Engineering an antibody Fv against a Limosilactobacillus fermentum transposase

Target transposase sequence, possibly a single domain: RFHIVSMLTQAFNQVRVAVMKQFDPNTREYRALKNSWRLYLLKSTSLNYTKEYYDRHLRQKVTMAERVGIGLDLDPQLAAGYELLQGAMTAL

Starting Fv: VH: QVQLQESGPGLVKPSETLSLTCAVSGYSINSPESWGWIRQPPGKGLEWIGSILNSGKTNYNPSLKSRVTISVDTSKNQFSLKLSSVTAADTAVYYCAGGDIVLRRRVNWGQGTLVTVSS VL: QSVLTQPPSVSAAPGQKVTISCSGSSSNMDGDRVSWYQQLPGTAPKRLIYDASRRASGIPDRFSGSKSGTSATLGITGLQTGDEADYYCGTRDSSNRWVFGGGTKLEIK

In silico complex, binder last:
């Protein structure tokens, strides 16, 4: 059984937690990376791009895609890890 | 670096179809983005024409909807605009833009291309 | 005629502060999806601010944005002659359509 997606998921989560810990727990940035973290692990094609909801941790109205994007904006290596994970999930 | 470049005829006759292509380089158009067309008549403001997701789902300005088609060619890493039945009122600078919804550090506009509708 | 209302022009001296307003409605400014663009003469629009208050990459902190209710504001401090341009606000409405303001000409006098 080949688990490259599992390896990239684990690596991505390690970066996410490391970046999250650079922020004060009472900040919007920390909450963006802490809460709803499973959204970052979905195929990007499974994200909703048009339906809005109010995210109580960010205190703003977002779509699911925007919610992921807000977190990825916080660190270039996190965004790069997301791209690698998405590539692996698409190819497999 | 992500770059967008508009191309197409700069002169279109009335009643014909305006056809433009936006070439995307440094980034895959298959990424989960919103790709759009915006125009600006000389000396006037910005008007959104329409947008397309990489899924093929489109959204058009209601005032133009009957005349607009936006499509993606993933094999060429391009998206396009067709605006039918043009008049002098369609004379404008046409911009393509990438709306990076998920990887938002890459929101760019093209440089724009003037299209003149004239006999 | 624009769905988003901006003043046609504002002016200030170098080194001063200016604000540019953008007024919308509950259908196009209910969320925080306000962007601000600078358009220098003869050039394409350049994104300054997104999500109402976030600066785009490479934008200096003298550019700021805020939103209250259905009104958004672009603030520019330490005005320089190179800031003379047209400024547009833009949103996505409740139908995910892109909507722009009519633009504001900033004159540095």
């Amino acid at each position: 059984r080949f688990h490259i997606v599992s390896m990239l998921t684990q690596a991505f989560n390690q970066v996410r937690v490391a970046v999250m810990k650079q922020f004060d727990p009472n900040t919007r940035e920390y909450r963006a990376l802490k809460n709803s973290w499973r959204l970052y692990l979905l195929k990007s094609t499974s994200l909703n791009y048009t339906k809005e909801y109010y995210d109580r941790h960010l205190r703003q109205k977002v779509t699911m895609a925007e919610r992921v994007g807000i977190g990825l904006d916080l660190d270039p290596q996190l965004a790069a890890g997301y791209e690698l994970l998405q590539g692996a999930m698409t190819a497999l | 670096q992500v770059q967008l470049q508009e191309s197409g005829p700069g002169l279109v006759k009335p009643s014909e179809t305006l056809s433009l292509t936006c070439a995307v380089s440094g980034y895959s158009i298959n990424s989960p983005e919103s790709w759009g067309w915006i125009r600006q008549p000389p000396g006037k403001g910005l008007e959104w024409i329409g947008s397309i997701l990489n899924s093929g789902k489109t959204n058009y300005n209601p005032s133009l909807k009957s005349r607009v088609t936006i499509s993606v060619d993933t094999s060429k890493n391009q998206f396009s605009l067709k605006l039918s039945s043009v008049t002098a009122a369609d004379t404008a600078v046409y911009y393509c833009a990438g709306g990076d919804i998920v990887l938002r550090r890459r929101v760019n506009w093209g440089q724009g291309t003037l299209v003149t509708v004239s006999s | 005629q624009s769905v988003l209302t901006q003043p046609p022009s504002v002016s200030a001296a170098p080194g001063q502060k200016v604000t540019i307003s953008c007024s919308g409605s509950s259908s196009n400014m209910d969320g925080d999806r306000v962007s601000w663009y600078q358009q220098l003469p003869g050039t394409a629009p350049k994104r300054l601010i997104y999500d109402a208050s976030r600066r785009a990459s490479g934008i200096p902190d003298r550019f700021s944005g805020s939103k209250s209710g259905t009104s958004a504001t672009l603030g520019i401090t330490g005005l320089q002659t190179g800031d003379e341009a047209d400024y547009y606000c833009g949103t996505r409405d409740s139908s995910n359509r892109w909507v722009f303001g009519g633009g504001t000409k900033l004159e540095i006098k």

Heavy- and light-chain residues carry the prefixes H: and L:, and target residues have none. Numbering runs sequentially along each chain.

The site was largely helical and rich in acids. Heavy-chain loops rested on Y49, A65, G69, Y82 and E83, while the light chain made polar contacts with E52, K61, E66 and D73. All structures and effects described here were predicted by computation, not measured. Each step made swaps in the parent sequence, the best design up to that point.

Step 1. H:R104H and L:D32S replaced an arginine resting on G69 and an aspartate grazing Q60. The pair was expected to reduce affinity and was dropped. No reliable binding geometry emerged, but histidine, shorter and mostly neutral, may have suited the acidic surroundings less well.

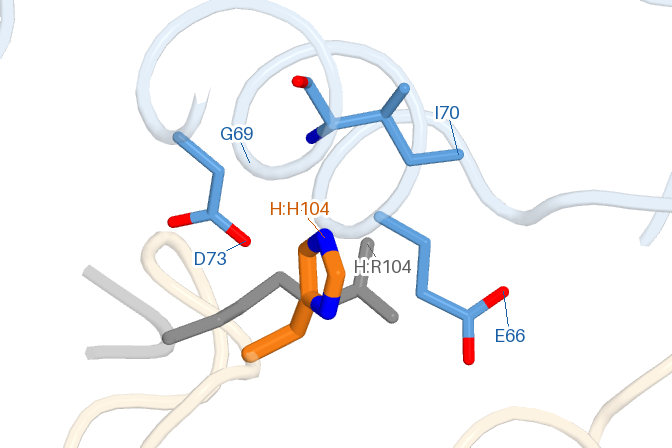
H:R104H near E66, G69, I70 and D73, with the old side chain gray, the new one orange and target residues blue. Only one of the repeated predictions is pictured each time, with dashes for its possible hydrogen bonds; a bond that most other predictions lack is treated as absent in the text.

Step 2. H:R106Y was combined with L:D32S, at positions that only brushed E83 and Q60, respectively. Predicted affinity fell sharply, so the parent sequence stayed. The Fv could not be placed with confidence. Losing a positive charge near E83 may have mattered, although the light-chain swap could also have contributed.

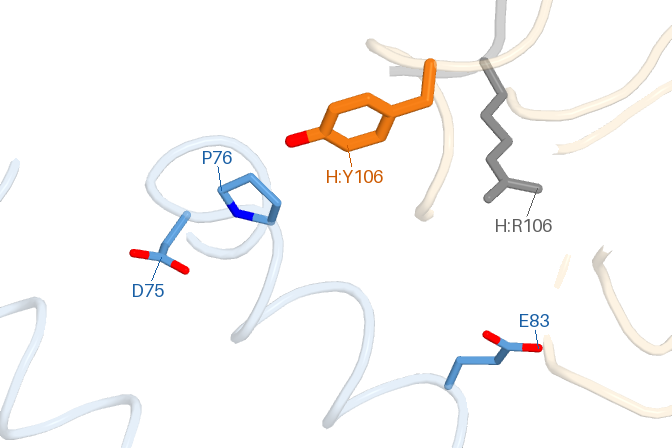
H:R106Y with target residues D75, P76 and E83.

Step 3. H:S31I changed a serine with no stable target contact, and L:D51E lengthened an aspartate that skimmed I70. Together they were expected to enhance affinity, and both entered the parent sequence. H:I31 lay against E83 and Q86, while L:E51 hydrogen-bonded to Q60. Greater reach probably helped, though neither swap was tested alone.

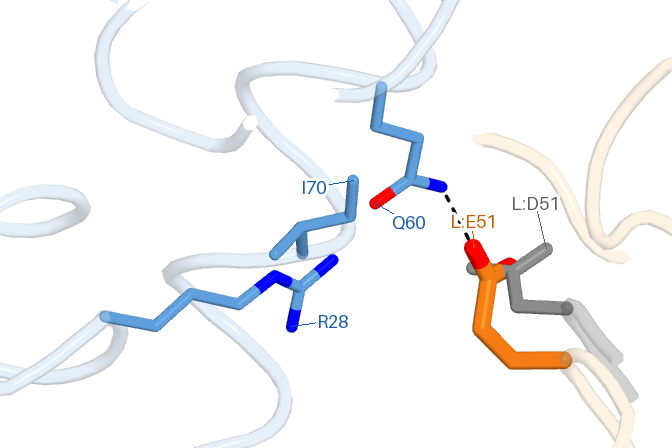
L:D51E with target residues R28, Q60 and I70.

Step 4. H:N30S altered a residue without a steady partner, while L:R33K replaced an arginine salt-bridged to E52 and E66. Affinity was expected to decline, and neither swap was kept. Lysine preserved both bridges and H:S30 grazed S44 and E83, but the Fv shifted, and H:V102 lost Y49, A65 and Y82. That lost packing may have outweighed new contacts elsewhere.

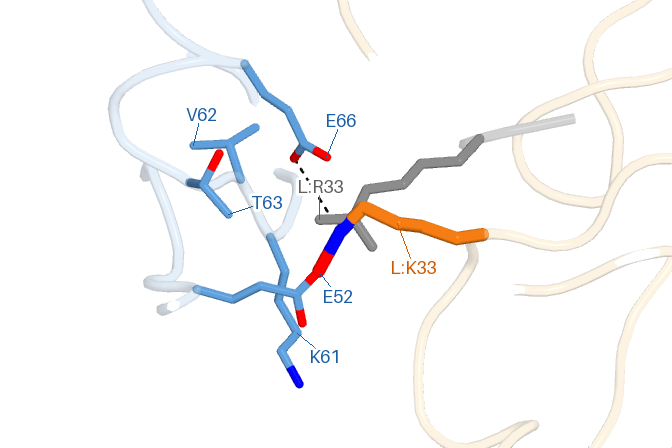
L:R33K among target residues E52, K61, V62, T63 and E66.

Step 5. L:R33K, at the position bridging E52 and E66, was next paired with H:K57S, where lysine had no lasting contact. These swaps were expected to reduce affinity and were discarded. The bridges survived, but H:V102 again lost its three partners, now meeting G69. The recurrence suggested that arginine's broad, charged head at L:33 helped seat the Fv.

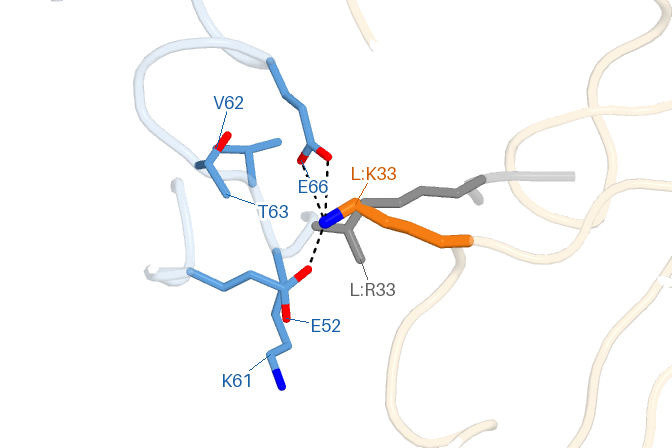
L:R33K beside target residues E52, T63 and E66.

Step 6. H:R104K and H:R106F replaced arginines that by now formed salt bridges with D73 and E83, respectively, the first also touching I70. A large reduction in affinity was expected, leaving the parent sequence unchanged. The model gave no dependable arrangement. Phenylalanine cannot form a salt bridge and lysine offers fewer hydrogen bonds, so both anchors may have suffered.

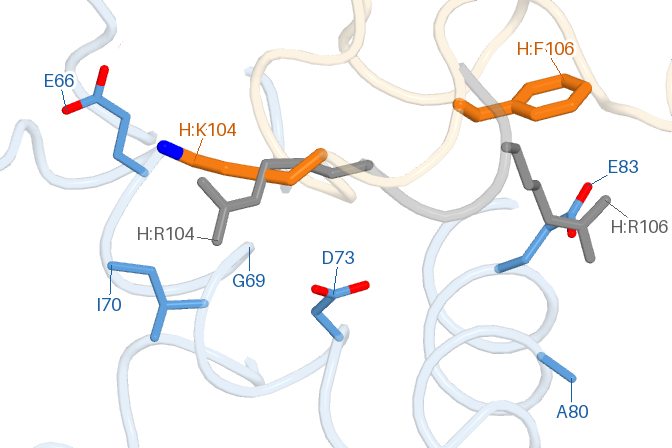
H:R104K and H:R106F with target residues including I70, D73 and E83.

Step 7. L:Y50W and L:R54K changed two partners of D73, a hydrogen-bonding framework tyrosine and a salt-bridging arginine. The swaps were expected to reduce affinity and were set aside. Tryptophan lay against D73 without the hydrogen bond, lysine scarcely reached it, and L:E51 lost its bond to Q60. A thinner polar network was the likely cost.

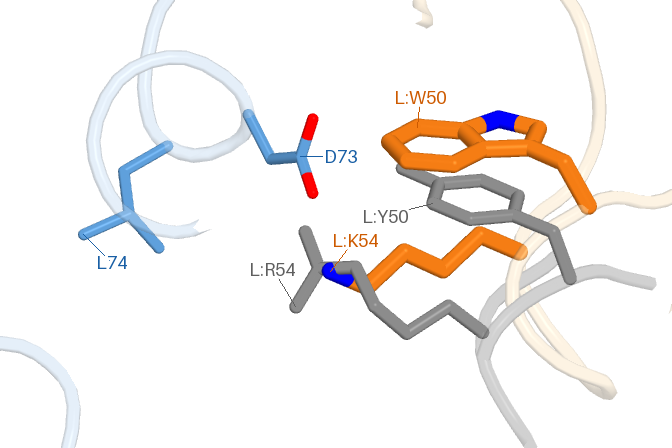
L:Y50W and L:R54K beside target residues D73 and L74.

Step 8. H:N59Y enlarged a residue lacking steady contact, and H:R105V removed an arginine that touched D73 and P76 and hydrogen-bonded to the D73 backbone. With predicted affinity reduced, the parent sequence stood. H:Y59 gained contact with T50, but H:V105 only brushed D73 and A79. The new packing apparently could not repay the loss of arginine's reach and hydrogen bond.

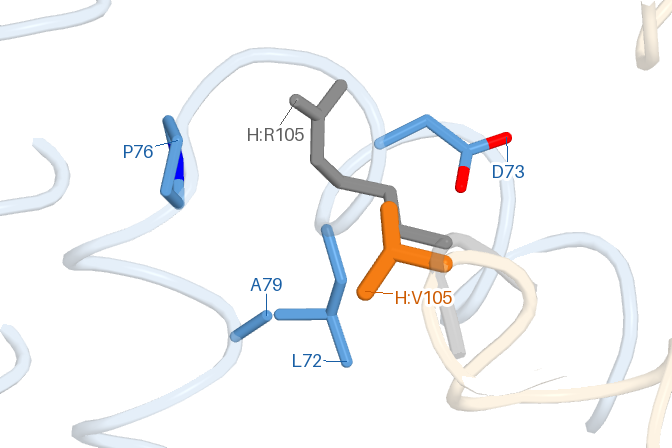
H:R105V with target residues L72, D73, P76 and A79.

Step 9. H:R105G and L:Y50F each replaced a residue hydrogen-bonded to D73. They were expected to reduce affinity greatly and were not retained. No trustworthy placement was found. Glycine has no side chain and phenylalanine lacks tyrosine's hydroxyl, so losing both bonds was a plausible cause.

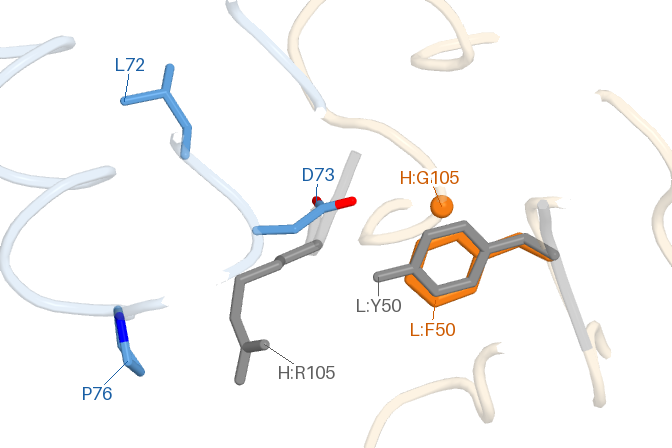
H:R105G and L:Y50F, overlaid on the earlier design's pose, near L72, D73 and P76.

Step 10. H:I31H changed the isoleucine lying against E83 and Q86, and H:R104F the arginine that touched I70 and bridged to D73. Lower affinity was expected, so both were dropped. The Fv moved, with H:H31 meeting A79 and H:V102 leaving Y49 and Y82. H:F104 still touched I70 and bonded to D73 through its own backbone, probably a poor substitute for the charge pair.

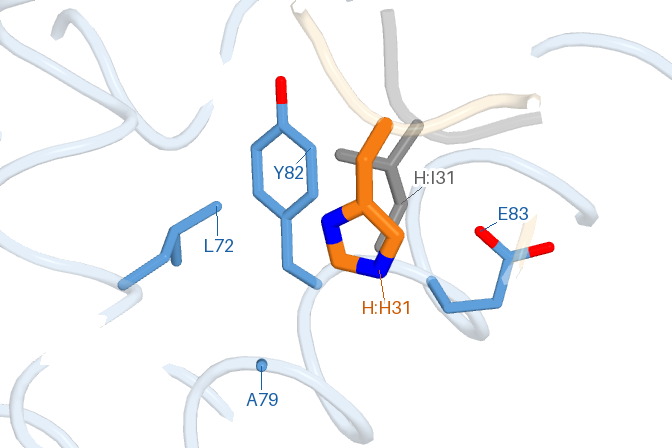
H:I31H near L72, A79, Y82 and E83, with the old binder overlaid on the new pose.

Step 11. H:Y27H replaced a tyrosine grazing E83, and H:P32Y a proline nestled against S44, T45 and Y49. Expected affinity dropped steeply, and the parent sequence was retained. The binding geometry was uncertain, but a bulky tyrosine may have crowded the surface or disturbed a loop shaped by proline.

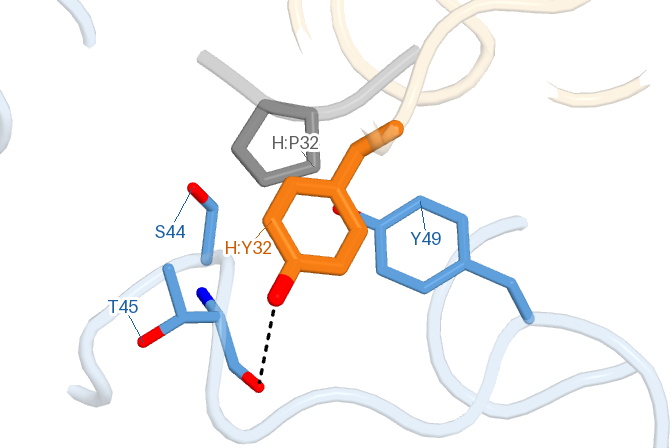
H:P32Y with target residues S44, T45 and Y49.

Step 12. H:S28L changed a serine at the edge of E83, while H:V102L extended the valine contacting Y49, A65 and Y82. This pair was expected to enhance affinity and joined the parent sequence. H:L28 had no stable contact, and H:L102 lay against Y49 and V68. Elsewhere, H:R104 gained G69, H:R106 gained A79 and L:E51 bridged to R28, although the L:R54 bridge to D73 and some packing were lost. The benefit may have come from this resettling of the interface.

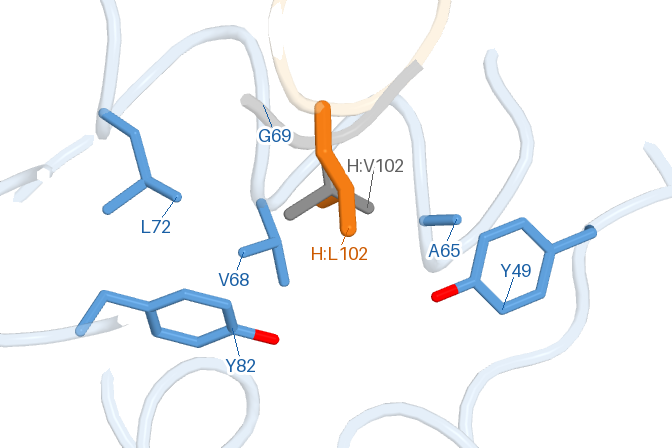
H:V102L among target residues Y49, A65, V68, G69, L72 and Y82.

Step 13. H:K57S and L:A56P altered two positions that made no consistent target contact. Enhanced affinity was predicted, and both were carried forward. Neither new residue engaged the target, so contacts did not explain the gain. Proline might have stiffened its loop.

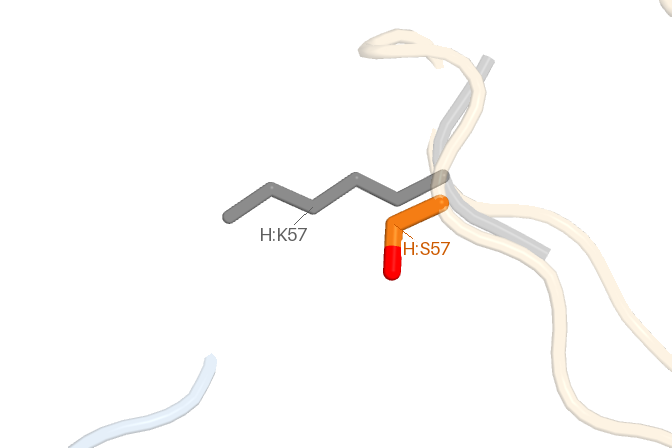
H:K57S, with no target residue close enough to draw.

Step 14. H:R105N shortened the arginine bonded to the D73 backbone, and H:V107E replaced a valine with no regular partner. The swaps were expected to reduce affinity severely and were rejected. The complex could not be modelled confidently. Asparagine may have fallen short of D73, and glutamate may have been repelled by the acidic surface.

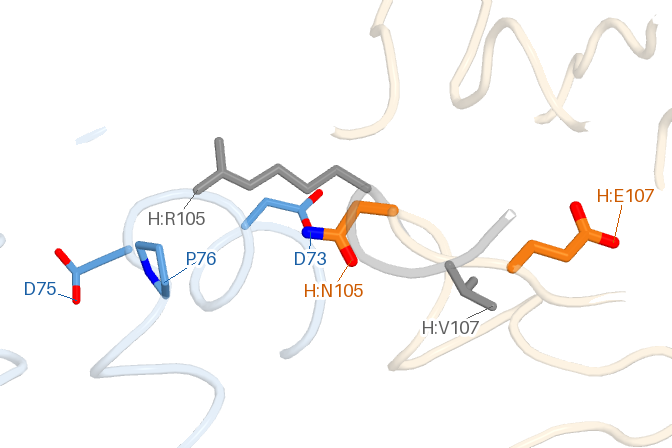
H:R105N and H:V107E with target residues D73, D75 and P76.

Step 15. H:N54D and L:S53T changed residues that had no stable hold on the target. A large loss of affinity was expected, and the parent sequence remained. Neither replacement made steady contact. H:I101 lost packing against E66 and H:R104 against D73, while H:R105 regained P76. These small changes did not readily explain the size of the loss, though added negative charge may have contributed.

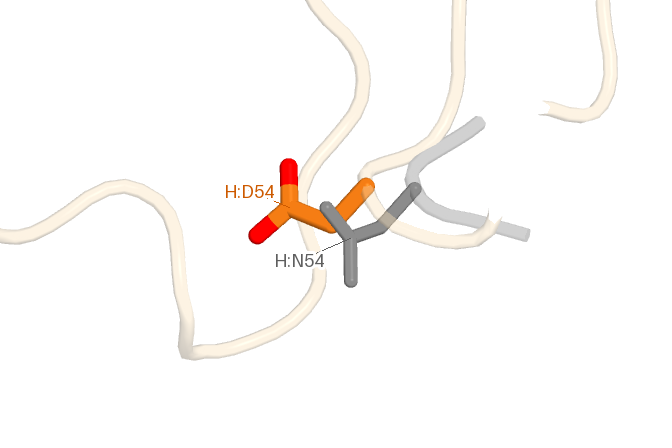
H:N54D, with no target residue near enough to show.

The best design carried H:S28L, H:S31I, H:K57S, H:V102L, L:D51E and L:A56P. Its interface was confidently modelled, and the swaps together were expected to enhance affinity greatly over the start.

Final Fv: VH: QVQLQESGPGLVKPSETLSLTCAVSGYLINIPESWGWIRQPPGKGLEWIGSILNSGSTNYNPSLKSRVTISVDTSKNQFSLKLSSVTAADTAVYYCAGGDILLRRRVNWGQGTLVTVSS VL: QSVLTQPPSVSAAPGQKVTISCSGSSSNMDGDRVSWYQQLPGTAPKRLIYEASRRPSGIPDRFSGSKSGTSATLGITGLQTGDEADYYCGTRDSSNRWVFGGGTKLEIK

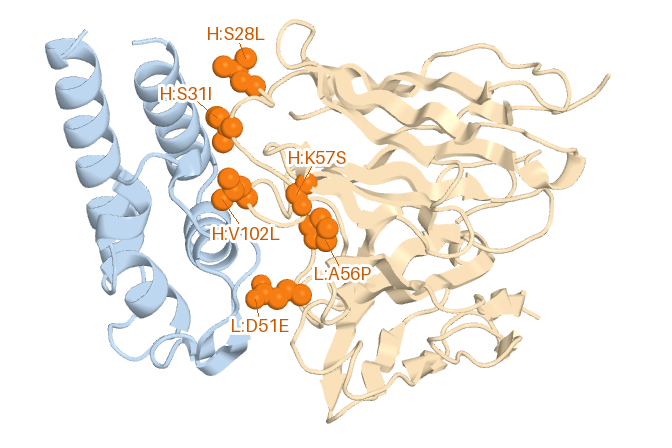
The final complex, with the target pale blue, the binder pale orange and side chains changed from the start as orange spheres.

For this target, the predictions favored arginines facing the acidic helices: H:R104 at the D73 side chain, H:R105 at its backbone, H:R106 at E83, and L:R33 and L:R92 at E66, with L:R33 also reaching E52. L:Y50 supplied a hydrogen bond to D73, and L:R54 ended up paired with E29. Acids suited places with a basic partner, L:D30 at K61 and L:E51 at R28. Nonpolar side chains carried the packing, with H:P32, H:L53 and H:I101 around Y49, H:L102 on V68, and H:I31 against E83 and Q86.

The predictions disfavored replacing the interface arginines, even with lysine, removing the L:Y50 hydroxyl, adding bulk at H:32, and introducing acids at H:54 or H:107. Because swaps always came in pairs, each single-position preference remained an inference.